A single cysteine, the only one in its chain, lay at the binding site on the target, an HTH hxlR-type domain-containing protein from Pseudomonadota. It belonged to a largely nonpolar helical surface, bordered by a proline-containing loop and several charged side chains. The binder was a nanobody (VHH), numbered here sequentially along its chain and not by an antibody scheme. None of the binders described was made or assayed, so all structures and effects on binding are predictions.

Target sequence: MRFQRAIRAITGKWKIEIVCSLVAGPMRFGELRRALPGITQHMLTEQLRDLERNGIVIRTAYAEIPPRVEYALSQAGIDLMPTFATLRDWALRYENQLAG

Starting nanobody: QVQLVESGGGLVQAGDSLRLSCAASGRTSSLKAMAWFRQAPGKEREFVAAITSRGGYTYYADSVRGRFTISKDNAKNTVNLRMNSLKSEDTAIYYCAAGPRGGAVVIFGPSGYAYWGQGTQVTVSS

The two are predicted to dock like this:
């Protein structure tokens, strides 16, 4: 149960790609869109909302002039990144078997 | 060009604490992350901890999580690694690294870092 819930929180269209794009720090919406070729604005909006609801991403609006909005990894998202790096290495190592 | 100089290594007993520092100089404004790696004799260089320039994210290898703390002093362009509850397995040469790149796999591996210090020895005796 707990493991399946965790997997569902980060699976789906674009979610892993979005989370991995945030590994080096918070990003604005436009920065994320440019980092994810092929994603539509509607899709990015929906996926960010889902990731925020699931506690993986935090949206912060800074009270500046003009206002600055950033999307960042939560602590749960930050702690997940070493696991993603390991999983990506594994996937690349077995790419031919997995493609089949 | 960026130069990195580590300091703070030494010989300590198991259970002790130690603080490593890495002073960065040169064109540091483009760096996206700074990190510590370590290499024990006969082993590959392994990731220890990293801190990002934007947002101050901290990442830790599982073997050091809860014992080591990475932090950054932006005024001095230094990155520190406080190492608590040291074990003999922590014995290694510790290297500071810095890079202009970001990305999930590049933060945790040496390929993401263009600049390296010469290393400082940490030896933990039981």
């Amino acid at each position: 149960m707990r493991f399946q819930r965790a997997i569902r929180a980060i699976t789906g269209k674009w979610k892993i790609e979005i989370v991995c794009s945030l590994v080096a720090g918070p990003m604005r919406f436009g920065e994320l869109r440019r980092a994810l070729p092929g994603i539509t604005q509607h899709m990015l909006t929906e996926q960010l909302r889902d990731l925020e609801r699931n506690g993986i991403v935090i949206r912060t609006a800074y009270a500046e002039i003009p206002p600055r909005v950033e999307y960042a990894l939560s602590q749960a998202g930050i702690d997940l990144m070493p696991t993603f790096a390991t999983l990506r290495d594994w996937a690349l190592r077995y790419e031919n078997q997995l493609a089949g | 060009q960026v130069q990195l100089v580590e300091s703070g290594g030494g010989l300590v007993q198991a259970g002790d604490s130690l603080r490593l520092s890495c002073a960065a100089s040169g064109r540091t404004s483009s760096l996206k992350a700074m990190a510590w790696f370590r290499q024990a004799p006969g082993k590959e260089r392994e990731f220890v901890a990293a801190i990002t320039s934007r947002g101050g994210y901290t990442y830790y290898a599982d073997s050091v999580r809860g014992r080591f703390t990475i932090s950054k002093d932006n005024a001095k362009n230094t990155v520190n690694l406080r190492m608590n509850s040291l074990k003999s397995e922590d014995t290694a040469i510790y290297y500071c690294a810095a890079g202009p790149r970001g990305g999930a796999v590049v933060i945790f591996g040496p390929s993401g870092y263009a600049y390296w210090g010469q290393g400082t020895q940490v030896t933990v005796s039981s």

In the starting model, the binder's CDR2 lay along the target loop from Ala24 to Pro26 and reached the neighboring helices and strands. CDR3 met the helix carrying target Met81, Pro82, Ala85 and Arg88, and Arg65 of the binder framework formed a salt bridge with target Asp79. Each mutant was built from, and compared with, the best design at that point, called the reference. The starting nanobody was the first reference.

The G55R change was expected to reduce affinity sharply. Gly55, in CDR2, had only grazed target Pro26, and with arginine there the binder could not be placed reliably. The loop may have lacked room for a long side chain, or may have needed a backbone shape that glycine adopts more easily than other residues.

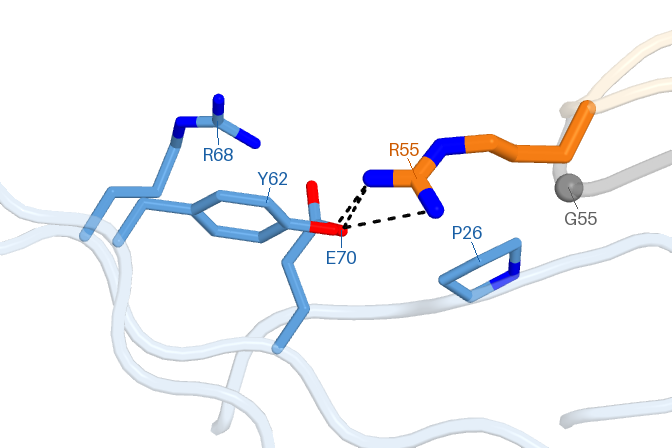
The G55R change near target Pro26, Tyr62, Arg68 and Glu70, with the old side chain in gray, the new one in orange and target residues in blue. Dashes in these pictures mark polar contacts in a single prediction; the text counts only contacts that most of the models share.

With V106S, predicted affinity decreased greatly. Val106, in CDR3, had made no consistent contact with the target, yet the serine mutant had no dependable binding mode. The contacts did not explain this, although the valine might have supported the loop from within the nanobody.

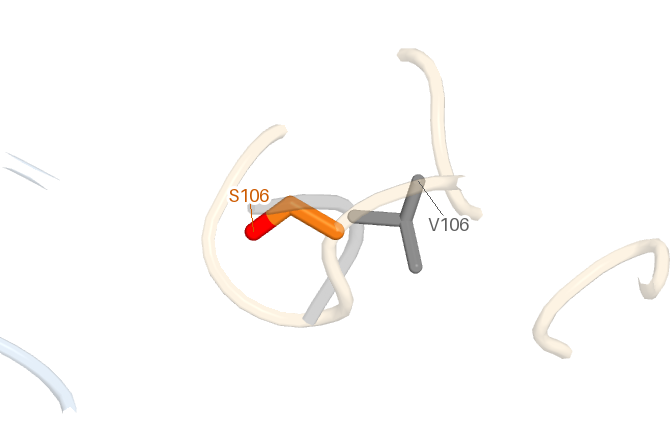
The V106S change, overlaid on the pose of the reference, with no target residue near enough to be drawn.

Y59R gave a far poorer predicted binder. Tyr59 of CDR2 had hydrogen-bonded to the backbone of target Val23 while resting against Val23, Ile78 and Met81. No trustworthy pose emerged for the mutant. Arginine can donate hydrogen bonds, but its flexible, charged side chain was probably a poor substitute for a flat ring on this nonpolar patch.

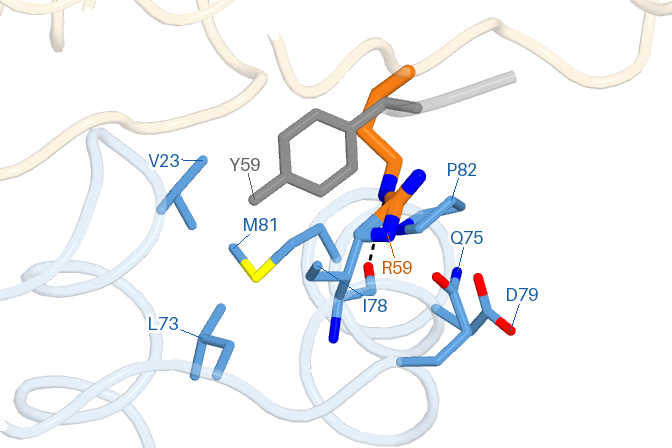
The Y59R change among target residues including Val23, Ile78, Asp79, Met81 and Pro82.

The calculation strongly disfavored G103F. In CDR3, Gly103 had brushed target Val23, whereas the phenylalanine made only a glancing contact with target Cys20. The large ring thus found no substantial surface to cover, and the loss of glycine may also have disturbed the shape of the loop.

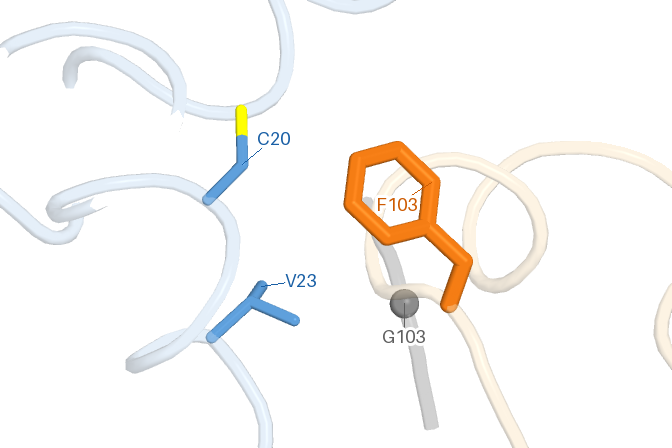
The G103F change beside target Cys20 and Val23.

R54L was predicted to destabilize the complex severely. Arg54, in CDR2, had lain against target Pro26, hydrogen-bonded to its backbone and formed salt bridges with target Glu31 and Glu70. The leucine mutant could not be positioned with confidence. Leucine offers a nonpolar surface but neither charge nor a side-chain hydrogen-bond donor, which suggested that covering the proline was not enough.

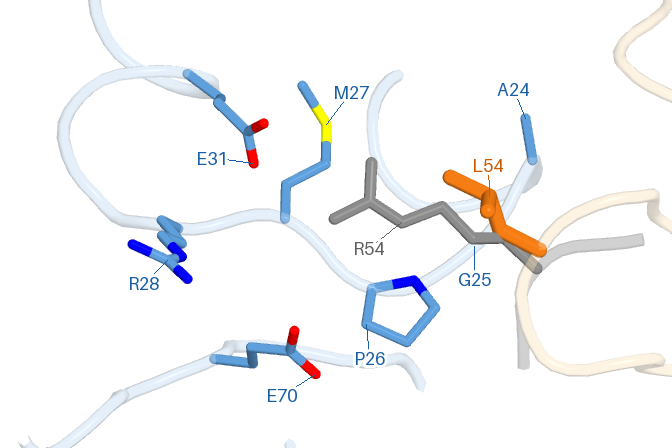
The R54L change near target Pro26, Arg28, Glu31 and Glu70.

The R54T mutant was a much poorer predicted binder, and its placement was also uncertain. Threonine can form hydrogen bonds, but it is short and uncharged and could not reproduce the salt bridges of Arg54. Taken with the leucine result, this pointed to a need for reach and positive charge opposite the target glutamates.

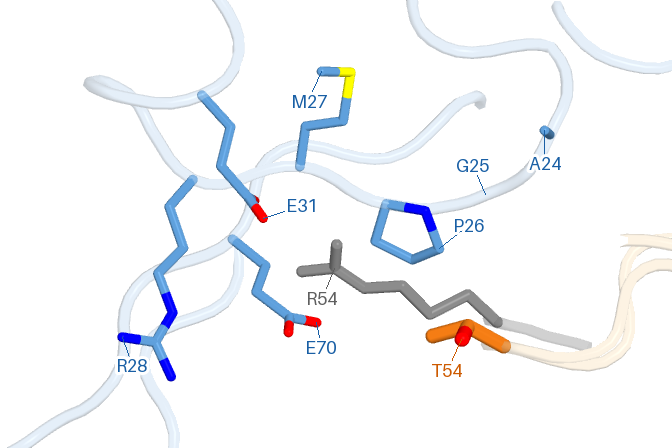
The R54T change, overlaid on the pose of the reference, near target Pro26, Arg28, Glu31 and Glu70.

V105A left predicted affinity essentially unchanged and was not carried forward. Val105 of CDR3 had touched target Ala85 and Arg88, and alanine kept only the contact with Arg88. The valine's methyl groups, and their contact with Ala85, apparently contributed little.

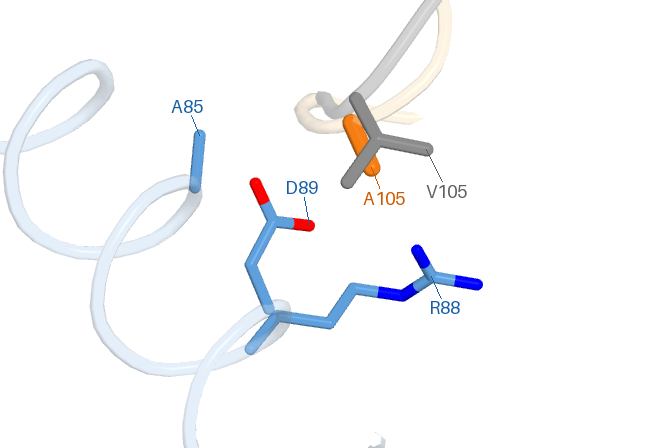
The V105A change next to target Ala85, Arg88 and Asp89.

For Y57L, the calculation gave a large decrease in affinity. Tyr57 of CDR2 had nestled among target Val23, Gly25, Pro26, Leu73 and Ile78 and hydrogen-bonded to the backbone of Leu73. With leucine, no reliable arrangement of the complex was found. Although hydrophobic, leucine lacks both the broad ring and the hydroxyl, and either loss could have mattered.

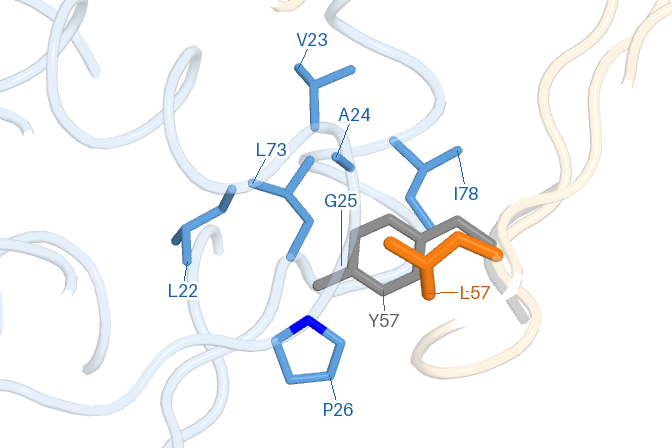
The Y57L change among target residues including Val23, Gly25, Pro26, Leu73 and Ile78.

V105L was expected to enhance affinity, and this mutant became the reference. Where valine had met target Ala85 and Arg88, leucine lay against Cys20, Phe84 and Arg88, and its backbone hydrogen-bonded to Arg88. Binder Tyr59 also gained a contact with target Pro82. The longer side chain seemed to reach a nonpolar surface between the helices that neither valine nor alanine could, which would explain why shortening this residue had made little difference while lengthening it helped.

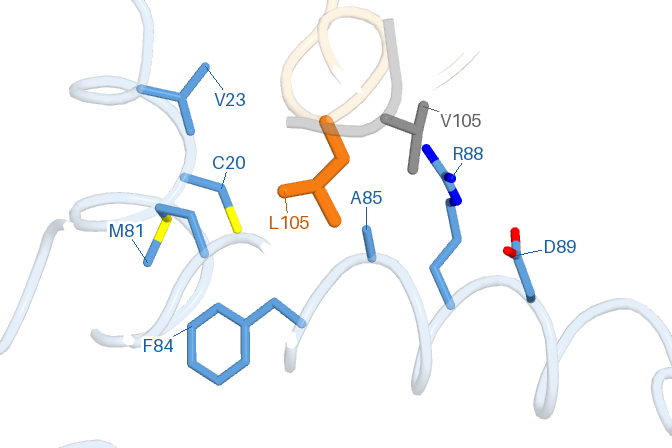
The V105L change among target residues including Cys20, Phe84, Ala85 and Arg88.

A104G was predicted to stabilize the complex, and it was retained alongside Leu105 in the new reference. Ala104 of CDR3 had rested on target Cys20, whereas glycine only skimmed Cys20 and Val23. Lighter contact did not by itself account for the gain. Removing the methyl group may have eased crowding near the cysteine or given the backbone freedom to seat the adjacent leucine.

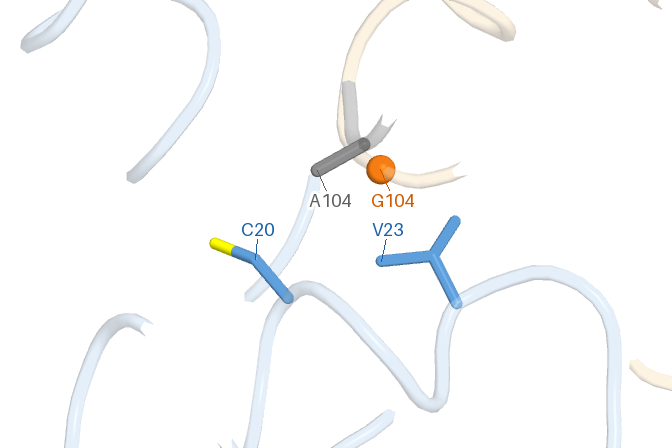
The A104G change beside target Cys20 and Val23.

The calculation was largely indifferent to G102A, so the reference kept its glycine. Neither residue at this CDR3 position made a persistent contact with the target. An added methyl group was apparently tolerated there but had nothing to engage.

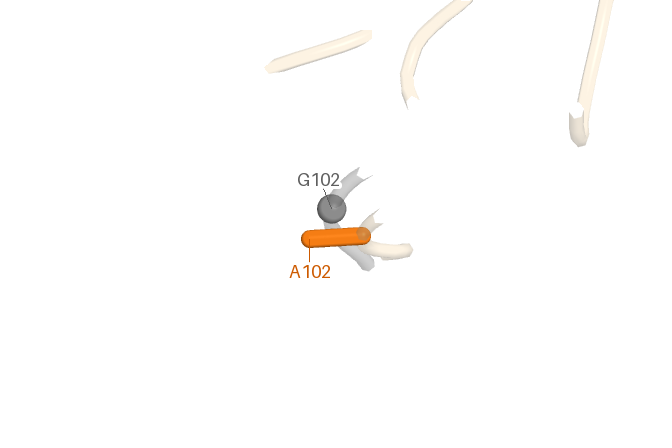
The G102A change, with no target residue close enough to be shown.

G109S gave a predicted binder about as good as the reference and was not adopted. Like the glycine before it, the serine in CDR3 had no lasting contact with the target. A contact that the reference made between Lys32 of the binder's CDR1 and target Ala24 disappeared, which suggested that it was of minor importance.

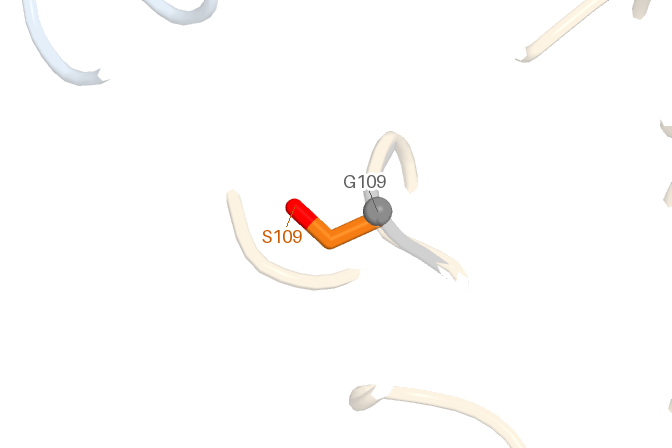
The G109S change, with no target residue within drawing distance.

G55D was predicted to destabilize the complex greatly. Aspartate lay more fully against target Pro26 than glycine had, but the neighboring binder Arg54 lost its own packing with Pro26 and its salt bridge to Glu31. The Lys32 contact with target Ala24 was also absent. Because side chains of both charges had fared badly at position 55, a need for the small size or backbone freedom of glycine was a likelier explanation than charge alone.

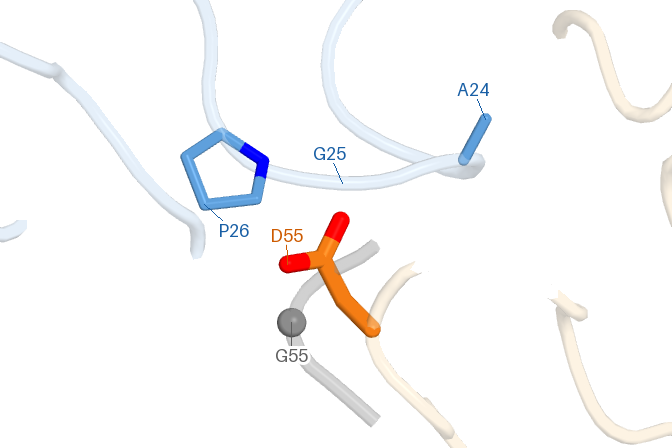
The G55D change beside target Ala24, Gly25 and Pro26.

Predicted affinity decreased with Y57W, though less than it had with leucine. Tryptophan preserved the tyrosine's packing against target Val23, Gly25, Pro26, Leu73 and Ile78 and added Ala72. However, the hydrogen bond to the Leu73 backbone was lost, as was the contact of binder Lys32 with target Ala24. An aromatic ring appeared to supply part of what this site required, but extra surface did not seem to compensate for the missing hydroxyl.

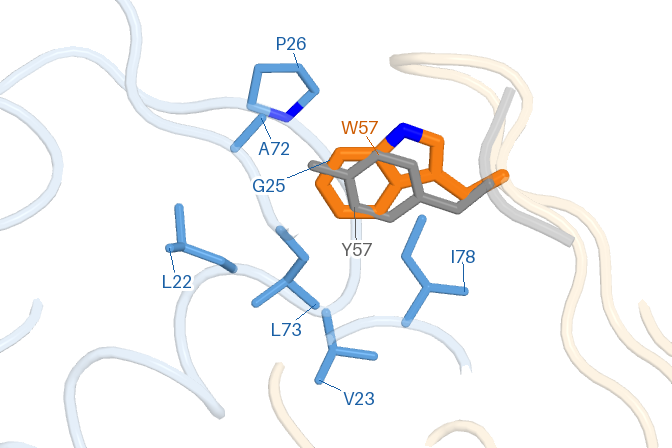
The Y57W change among target residues including Val23, Pro26, Ala72, Leu73 and Ile78.

Y57K was heavily disfavored by the calculation. Of the target residues that had surrounded the tyrosine, lysine touched only Pro26. Binder Arg54 lost its packing with Pro26 and its salt bridge to Glu70, and Lys32 no longer met Ala24. Elsewhere, binder Thr52 gained a hydrogen bond to the backbone of target Ala24, and binder Arg65 and Leu105 came to rest on target Asp79 and Ala85, respectively. These gains did not offset the losses, probably because a slender, charged chain could not fill the mostly nonpolar site left by the ring.

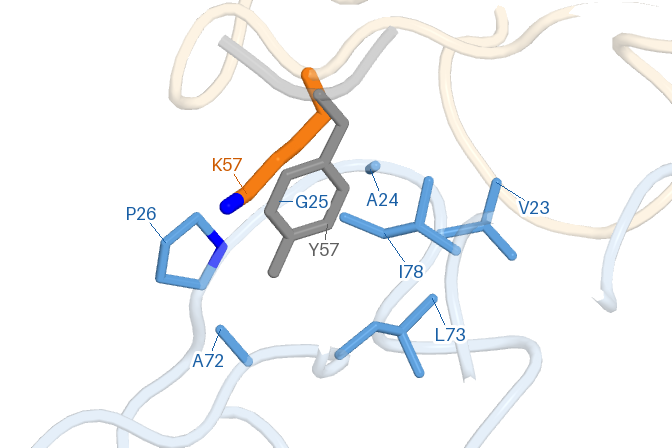
The Y57K change near target residues including Val23, Pro26, Leu73 and Ile78.

The T52Y mutant was a poorer predicted binder than the reference. Thr52 of CDR2 had contacted target Ala24, and tyrosine extended this to Val23. Binder Arg65 gained packing with target Asp79, and Leu105 with Met81 and Ala85. Against this, Arg54 lost its packing with Pro26 and its salt bridge to Glu70, and the Lys32 contact with Ala24 was lost. The bulky ring may have shifted the binder toward the helices at the expense of the Arg54 interactions.

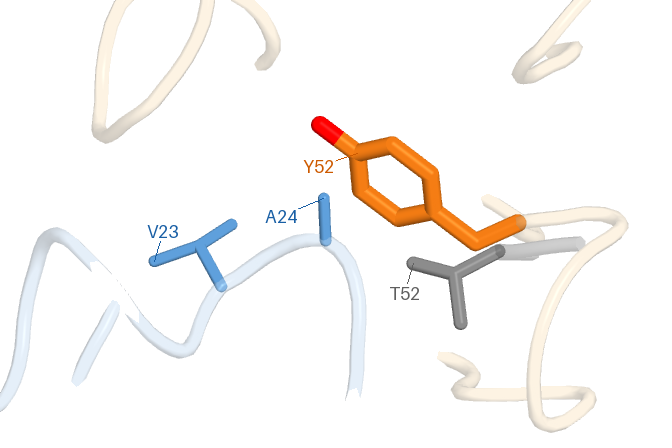
The T52Y change beside target Val23 and Ala24.

The best design overall was therefore A104G/V105L. It was a far better predicted binder than the starting nanobody, and its interface was modelled with confidence.

Final nanobody: QVQLVESGGGLVQAGDSLRLSCAASGRTSSLKAMAWFRQAPGKEREFVAAITSRGGYTYYADSVRGRFTISKDNAKNTVNLRMNSLKSEDTAIYYCAAGPRGGGLVIFGPSGYAYWGQGTQVTVSS

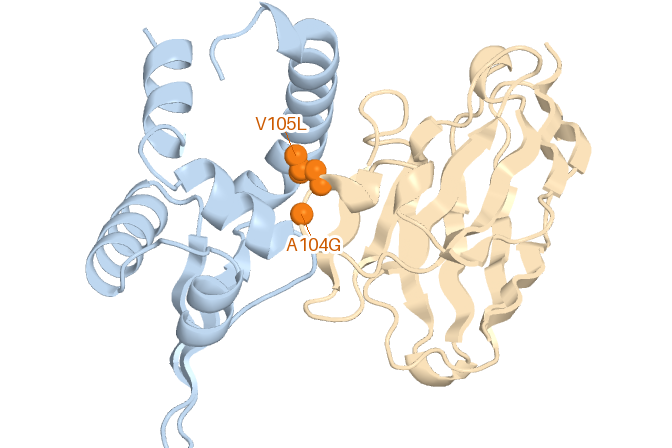
The whole final complex, with the target in pale blue, the binder in pale orange and the side chains that differ from the start as orange spheres.

For this target, the predictions favored a CDR2 that combined aromatic packing with hydrogen bonds to the target backbone. Binder Tyr57 covered the surface from target Val23 and Pro26 to Ile78 while bonding to Leu73, and binder Tyr59 covered Val23, Ile78, Met81 and Pro82 while bonding to Val23. Position 54 was best served by arginine, which reached target Glu31 and Glu70 despite the like charge of target Arg28 nearby. Its surroundings were best kept compact, with threonine at 52 and glycine at 55.

In CDR3, the predictions favored leucine at 105, long enough to reach target Cys20 and Phe84, preceded by glycines at 103 and 104 and followed by valine at 106. Positions 102 and 109 tolerated the small replacements tried, without benefit. Binder Ile107 and Phe108 added nonpolar contacts around target Val23, and Arg65 paired with target Asp79, but these residues were never varied and their importance remained untested. The calculations argued against replacing either CDR2 tyrosine, removing the charge at 54, adding bulk at 52, 55 or 103, or putting serine at 106. They also gave no support to adding contacts at the cost of those made by Arg54 and Tyr57.